The starting design is an 88-residue minibinder set against a response regulator transcription factor from Sphingomonadales, possibly just one domain of that protein.

Target sequence: MGNGAFNIYIVDDDRDVRASLSFMLATAGRTCRTFSGAQEYLDALDTLEPGCTLVDIRMPVMDGMQLLTELARRECKWPVVMMTGHGEISLAAQAMRLGAIDFLEKPFEEELLLACLDKAADLLEDRSGA

Starting binder: MSRRPSRRSRRLVRRALERRTGGEEPVPEELVDREARVVDHARALGADEDALDRLASFLAAGYLLFRPGERGAAFPPERLVRRLRELL

Co-folded model of the target and the binder:
């Protein structure tokens, strides 16, 4: 099985951002499952297959940093890539300290997103093999 | 798709873009024309006004989310037309 078999999860409170990401990934031959917030993702976690998660930093109630902290507390080793808004690059360093494997500052190139997801897939495979 | 987009679709797209930018930056006219052609095609396929509004919002989010790479825009019209049923 090639890289096209791994799961991609998207956590973002903006419906149209979730739709745009899903559409772009589908045109690149990737499927994904989306969640409207951190709690919806956490509530589903026990039923999900291992995968890579793209998380927006700014979300209401539980933001992306809090989600990262909770995933670490649960010892979830699934790779997380953070999305940040324009001018929020300083939060990227904090996200990396909390366990994110990479970050993407909006707006970003399609190719950069795909490269980040490929890196995440490699890490997911390595961690699953351990 | 070289047809000129309708004024109705251009207004819809511009409003969606302006809602997301807050009016902070000018909306590129080439982008408005490009996205309005997608909206025109969706209308021709039978999409109602609610679906067209959702489409315009989706396109606006994509513009702010993605920067065009060396291969062109992240949402070229030909890709979007092929996938319109998924968007509607």
């Amino acid at each position: 099985m090639g890289n096209g078999a791994f799961n991609i999860y998207i956590v973002d409170d903006d419906r149209d951002v979730r739709a745009s990401l899903s559409f772009m990934l589908a045109t690149a031959g990737r499927t994904c499952r989306t969640f409207s917030g951190a709690q919806e993702y956490l509530d589903a976690l026990d039923t999900l297959e291992p995968g890579c998660t793209l998380v927006d930093i700014r979300m209401p109630v539980m933001d992306g940093m809090q989600l990262l902290t909770e995933l670490a507390r649960r010892e979830c080793k699934w790779p997380v890539v953070m999305m940040t808004g324009h001018g929020e690059i300083s939060l990227a360093a904090q996200a990396m300290r909390l366990g994110a494997i990479d970050f993407l500052e909006k707006p970003f190139e399609e190719e950069l997103l795909l490269a980040c997801l490929d890196k995440a897939a490699d890490l997911l495979e390595d961690r699953s093999g351990a | 798709m070289s047809r000129r987009p309708s004024r109705r679709s251009r207004r819809l797209v511009r409003r969606a873009l302006e809602r997301r930018t807050g009016g902070e930056e000018p909306v590129p006219e080439e982008l408005v024309d490009r996205e309005a052609r997608v909206v025109d095609h969706a209308r021709a396929l039978g999409a109602d006004e609610d679906a067209l509004d959702r489409l315009a919002s989706f396109l606006a989010a994509g513009y702010l989310l993605f920067r065009p790479g060396e291969r062109g825009a992240a949402f070229p019209p030909e890709r979007l037309v092929r996938r319109l049923r998924e968007l509607l």

The binder's third helix lies across the target, with Phe58, Ala61, Leu65 and Phe66 covering a mostly hydrophobic surface that includes target Val17, Ser20, Phe23, Met24 and Phe108. Its fourth helix gathers around target Phe23, while Arg20, on its first helix, pairs with target Asp14 and Asp16.

Every structure here, and every gain, loss or tie, is computed rather than measured. Edits always refer to the binder, and each mutant is compared with the parent sequence, the best design up to that point.

## F66W

Binder Phe66, on the third helix, rests against target Met24 and Phe108. Is F66W bad news for binding? Yes, the prediction is worse.

Tryptophan keeps those partners, reaches target Glu110 and hydrogen-bonds to Ser20. However, binder Phe58 loses its backbone hydrogen bond to Ser20, and Ala61 leaves target Val17. The larger ring may unseat the helix.

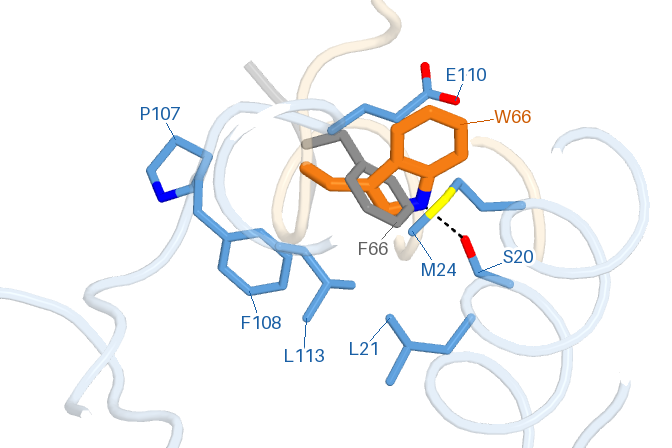
F66W, with the old side chain in gray, the new one in orange and target residues, including Ser20, Met24 and Phe108, in blue. These views use one predicted model apiece and draw its polar contacts as dashes; a bond that most other predictions lack is treated as absent in the text.

## F58I and G72I

Binder Phe58 covers target Ala19, Ser20 and Phe23, while Gly72, in the loop after the third helix, has no lasting contact. Will the target be bound less tightly after F58I and G72I? No, more tightly in the model, and this becomes the parent sequence.

Ile58 covers the same residues plus Asp16, and Ile72 settles onto Ser20 and Phe23. Burying more of that surface plausibly helps, though neither edit can be credited alone.

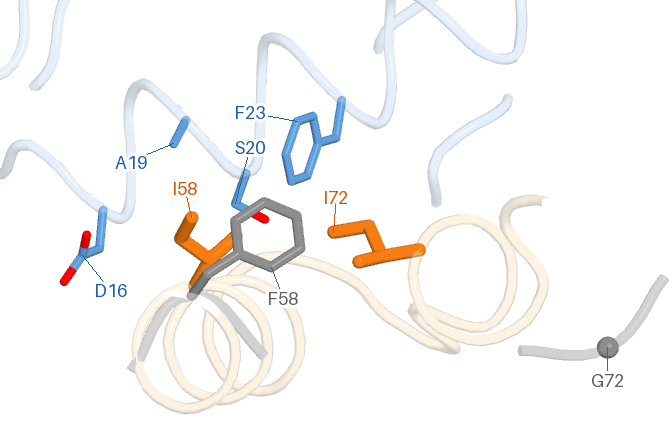
F58I and G72I beside target Asp16, Ala19, Ser20 and Phe23.

## R67G

Binder loop residue Arg67 leans on target Pro107 and makes a backbone hydrogen bond with Phe108. Does R67G make the binder stick better? Yes, predicted binding improves, and the edit is kept.

Glycine only grazes Pro107, so its contacts don't explain the gain. Perhaps its flexibility lets the loop turn more comfortably.

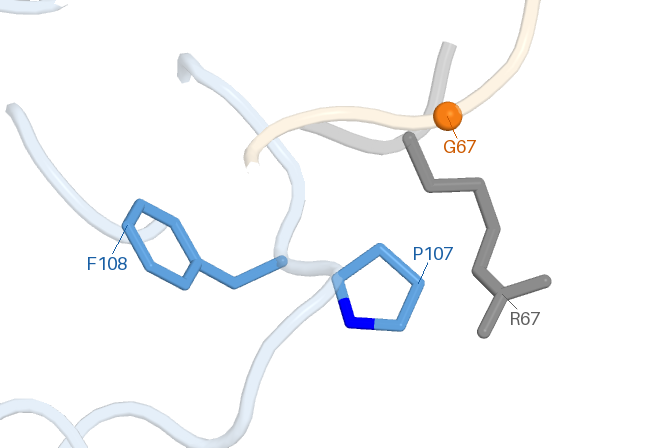
R67G near target Pro107 and Phe108.

## A61N

Binder Ala61, on the third helix, sits against target Asp16 and Val17. Is A61N worth synthesizing for tighter binding? No, it is predicted to bind far worse.

The mutant finds no reliable placement on the target. A larger, polar side chain probably cannot fit where the methyl group did.

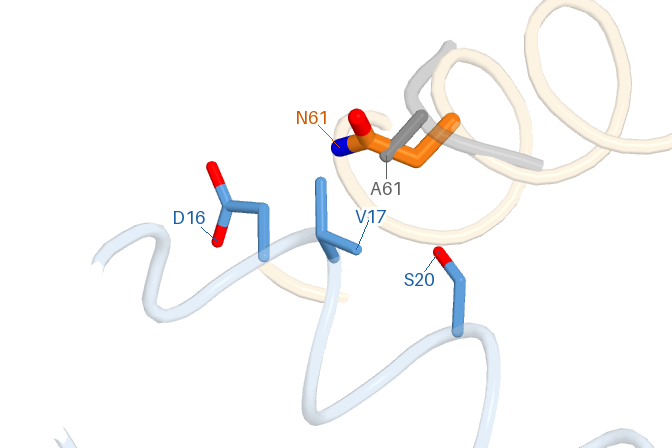
A61N with target Asp16, Val17 and Ser20.

## R20E and I72V

Binder Arg20 forms a salt bridge with target Asp14, and Ile72 lies on target Ser20 and Phe23. Are R20E and I72V bad news? Yes, computed binding falls sharply.

Glu20 puts a negative charge beside Asp14, and the shorter Val72 no longer holds on to the target. Repulsion, lost packing or both could be responsible.

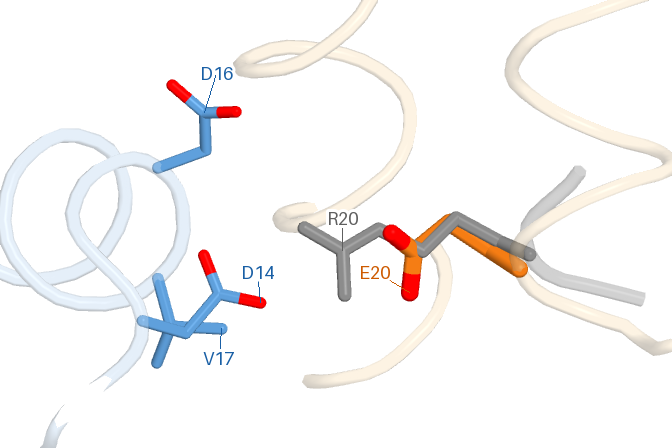
R20E facing target Asp14, Asp16 and Val17.

## F66W on the current parent sequence

Binder Phe66 now touches target Glu110 as well as Met24 and Phe108. Will F66W loosen binding in this setting? Yes, the modelled binding is weaker.

Tryptophan adds contacts with target Ser20 and Leu21, yet touching more brings no benefit. The site seems better sized for phenylalanine.

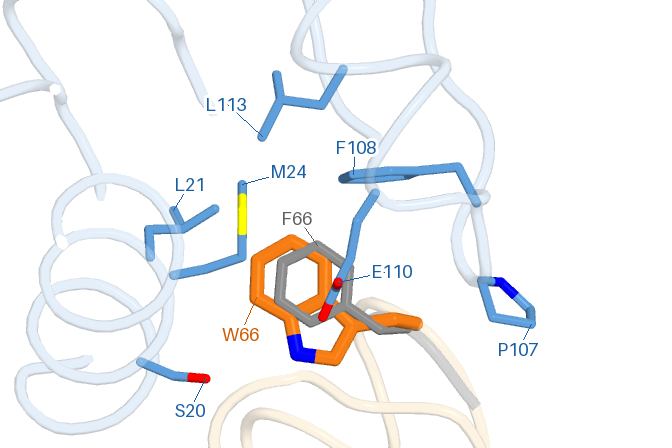
F66W among target Ser20, Leu21, Met24, Phe108 and Glu110.

## I58H

Binder Ile58 spans target Asp16, Ala19, Ser20 and Phe23. Does I58H help the binder stick? No, predicted binding is far worse.

No convincing complex emerges. Since both phenylalanine and isoleucine are accommodated here, the likely problem is burying histidine's polar nitrogens.

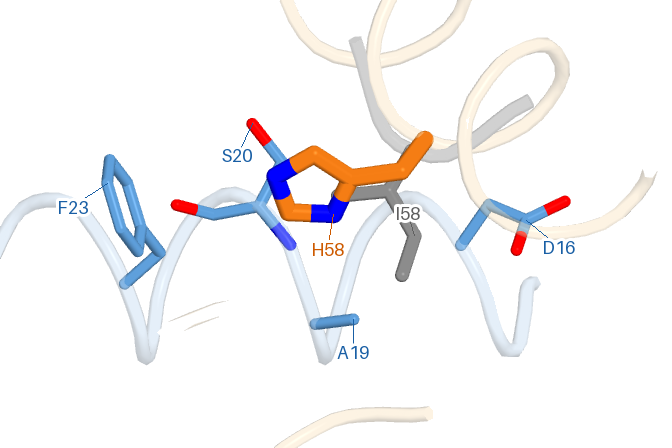
I58H against target Asp16, Ala19, Ser20 and Phe23.

## S57T, F66M and L80N

On the binder's third helix, Ser57 hydrogen-bonds to target Asp16 and Phe66 meets Met24, Phe108 and Glu110; on the fourth, Leu80 touches target Phe23. Is a mutant with S57T, F66M and L80N worth making? No, it is expected to bind far worse.

The model cannot place it with confidence. Losing an aromatic ring and putting an amide beside Phe23 are both plausible costs, but the blame cannot be divided.

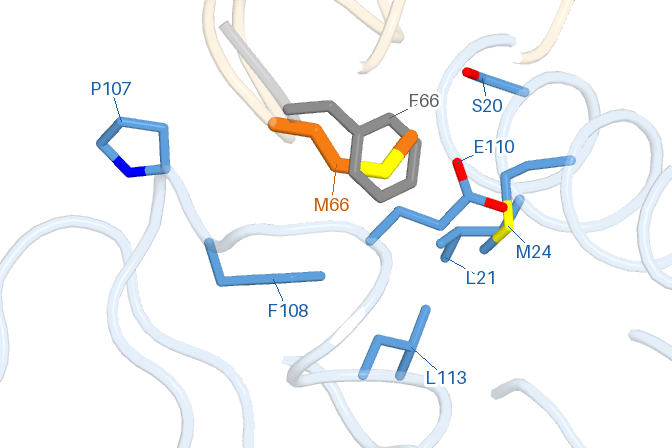
F66M with target Met24, Phe108 and Glu110.

## E70S

Binder loop residue Glu70 just brushes target Glu110. Is E70S bad news? No, it is good news for predicted binding, and the edit joins the parent sequence.

Ser70 hydrogen-bonds to Glu110, and binder Ile72 now reaches target Met24. Replacing a repelling charge with a hydrogen-bond donor likely explains the gain.

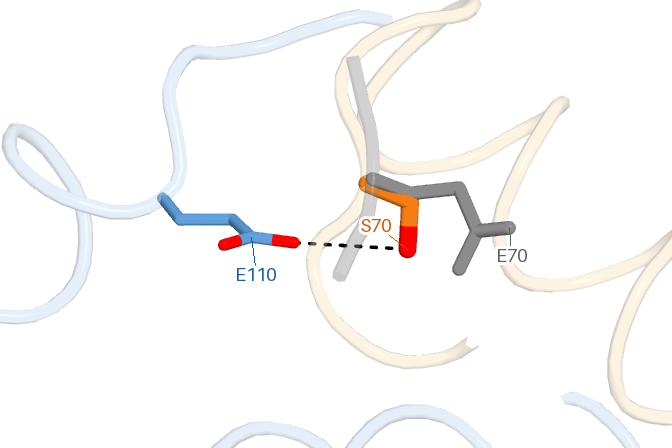
E70S next to target Glu110.

## L88Y

Leu88, the binder's last residue, makes no persistent contact. Will the target be held less tightly after L88Y? Yes, according to the prediction.

Tyrosine finds no steady partner either. Elsewhere, target Asp16 gains a salt bridge with binder Arg20 and loses its hydrogen bond to Ser57, a trade that does not clearly explain the decline.

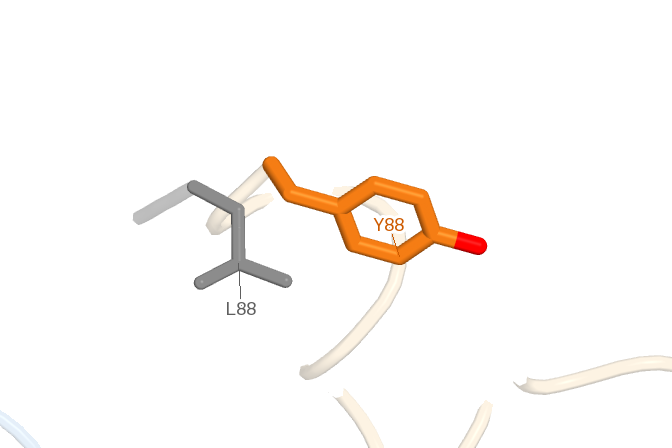
L88Y, with no target residue close enough to be drawn.

## I58F, R83A and L88Y

Binder Ile58 covers target Asp16, Ala19, Ser20 and Phe23. Arg83, on the fourth helix, touches Phe23 and hydrogen-bonds to target Ser22, while Leu88 remains unengaged. Do I58F, R83A and L88Y together make the binder stick better? Yes, computed binding improves, and all three carry forward.

Phe58 and Ala83 both contact Phe23, and Tyr88 now lies along target Arg15, Asp16 and Ala19, hydrogen-bonding to Asp16. One or both companion edits may allow the binder's tail to dock.

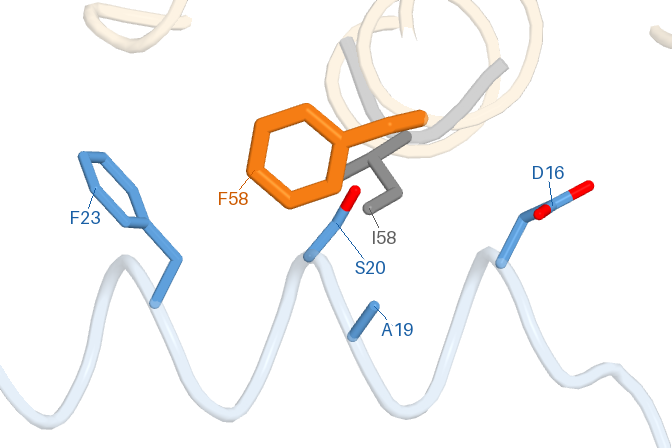
I58F beside target Asp16, Ala19, Ser20 and Phe23.

## Y88L

Binder Tyr88 rests on target Arg15, Asp16 and Ala19. Is the Y88L reversion worth synthesizing? No, predicted binding is far weaker.

Leucine barely reaches Arg15 and cannot make the hydrogen bond to Asp16. This isolates the tyrosine's contribution: it matters greatly here, although it hurt in a design where it apparently could not reach the target.

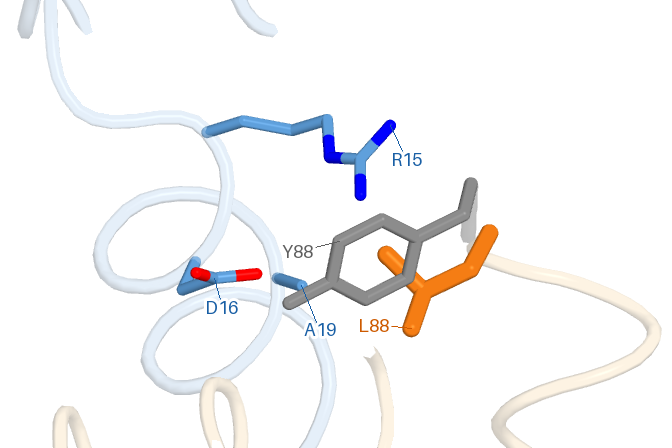
Y88L near target Arg15, Asp16 and Ala19.

## L80K

Binder Leu80 sits against the ring of target Phe23. Is L80K bad news? Yes, the model predicts a large loss.

Lysine makes no stable contact, and binder Ile72 shifts from target Ser20 toward Glu110. The cluster around Phe23 probably needs a hydrophobic residue here, which would also fit the poor showing of the mutant containing L80N.

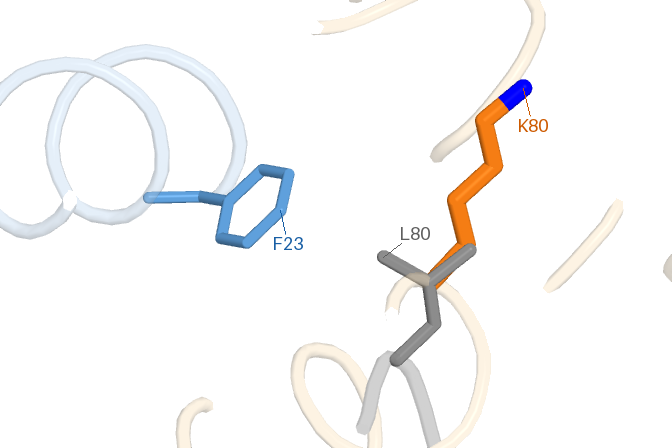
L80K beside target Phe23.

## R20H and L87Y

Binder Arg20 pairs with target Asp14 and Asp16, and Leu87, on the fourth helix, touches Ala19 and Phe23. Will R20H and L87Y weaken the hold? No, predicted binding is about equal, and the parent sequence stays.

His20 gives up the salt bridges but hydrogen-bonds to Asp16, while Tyr87 extends to target Ser22. Either both edits are mild or their effects cancel.

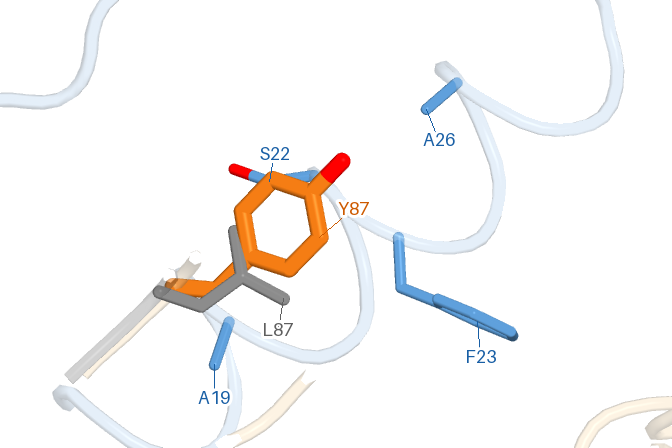
L87Y with target Ala19, Ser22, Phe23 and Ala26.

## S57Y

Binder Ser57 now only skims target Asp16. Does S57Y make the binder stick better? No, modelled binding stays roughly where it was, and the edit is dropped.

Tyrosine is just as marginal a partner for Asp16, suggesting that its ring points away from the interface.

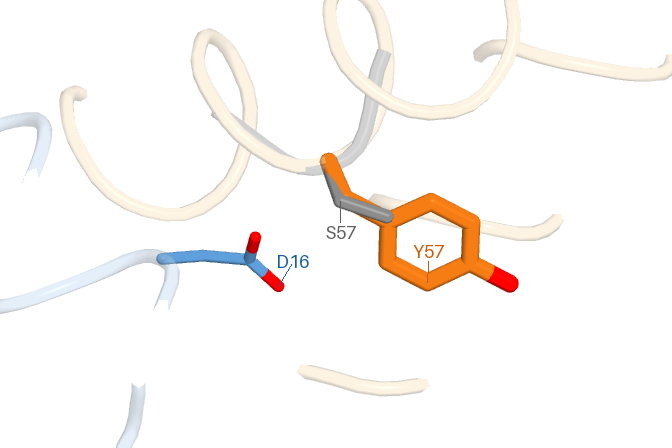
S57Y near target Asp16.

## L64F, L65R and L87I

Binder Leu64 grazes target Val17, Lys106 and Pro107. Its neighbor Leu65 nestles among Val17, Ser20, Leu21, Lys106 and Phe108, and Leu87 touches Ala19 and Phe23. Is a mutant with L64F, L65R and L87I worth making? No, it is expected to bind far worse.

Phe64 stays peripheral and Ile87 keeps leucine's partners. Arg65 gains a salt bridge to target Asp12 but brings positive charge close to Lys106, and binder Phe58 and Gly62 lose their backbone hydrogen bonds to Ser20. A charge in this largely hydrophobic pocket is the main suspect, though it is not tested alone.

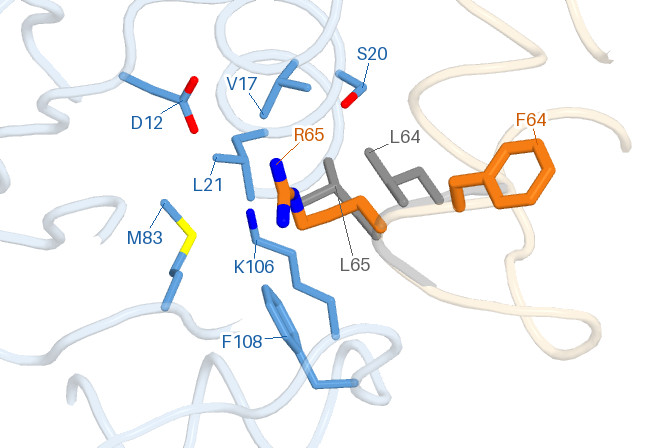
L65R and L64F with target Asp12, Val17, Leu21, Lys106 and Phe108.

## L64A

Binder Leu64 lies at the fringe of target Val17, Lys106 and Pro107. Is L64A bad news? No, it is predicted to be neither good nor bad, and the parent sequence is retained.

Alanine still skirts Lys106 and Pro107, although binder Leu65 loses its packing against Phe108. The leucine at position 64 seems to contribute little.

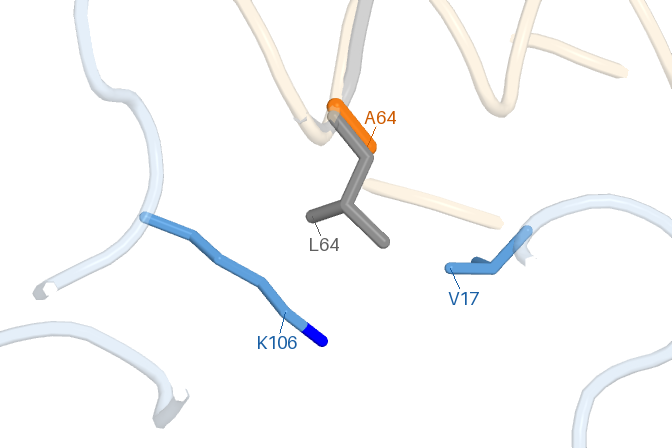
L64A near target Val17 and Lys106.

## What this target wants

The best design carries R67G, E70S, G72I, R83A and L88Y, with position 58 back at phenylalanine. It has a confidently modelled interface and is predicted to bind far better than the start.

Final binder: MSRRPSRRSRRLVRRALERRTGGEEPVPEELVDREARVVDHARALGADEDALDRLASFLAAGYLLFGPGSRIAAFPPERLVRALRELY

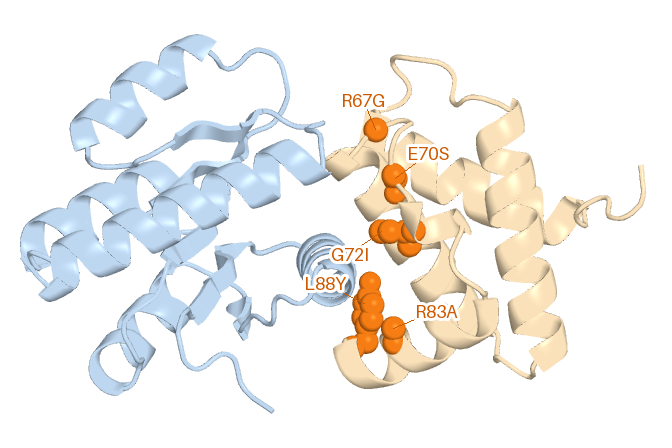
The final complex, with the target in pale blue, the binder in pale orange and side chains that differ from the start as orange spheres.

The predictions favor a hydrophobic face on the binder's third helix: phenylalanine or isoleucine at 58, a small alanine at 61, leucine at 65 and phenylalanine at 66. Backbone hydrogen bonds to target Ser20 and Phe108 accompany that packing. Target Phe23 is best surrounded by nonpolar side chains, here binder Phe58, Ile72, Phe75, Leu80, Ala83 and Leu87.

Around this core, they favor glycine at binder position 67 and partners for the target's acidic residues: Ser70 near Glu110, Arg20 facing Asp14 and Asp16, and Tyr88 on Asp16, provided the rest of the binder lets it reach. Binder positions 57 and 64 look tolerant.

They disfavor polar or charged side chains at 58, 61 and 80, and probably at 65, along with tryptophan at 66. Negative charge also seems best kept away from target Glu110 and, less certainly, Asp14.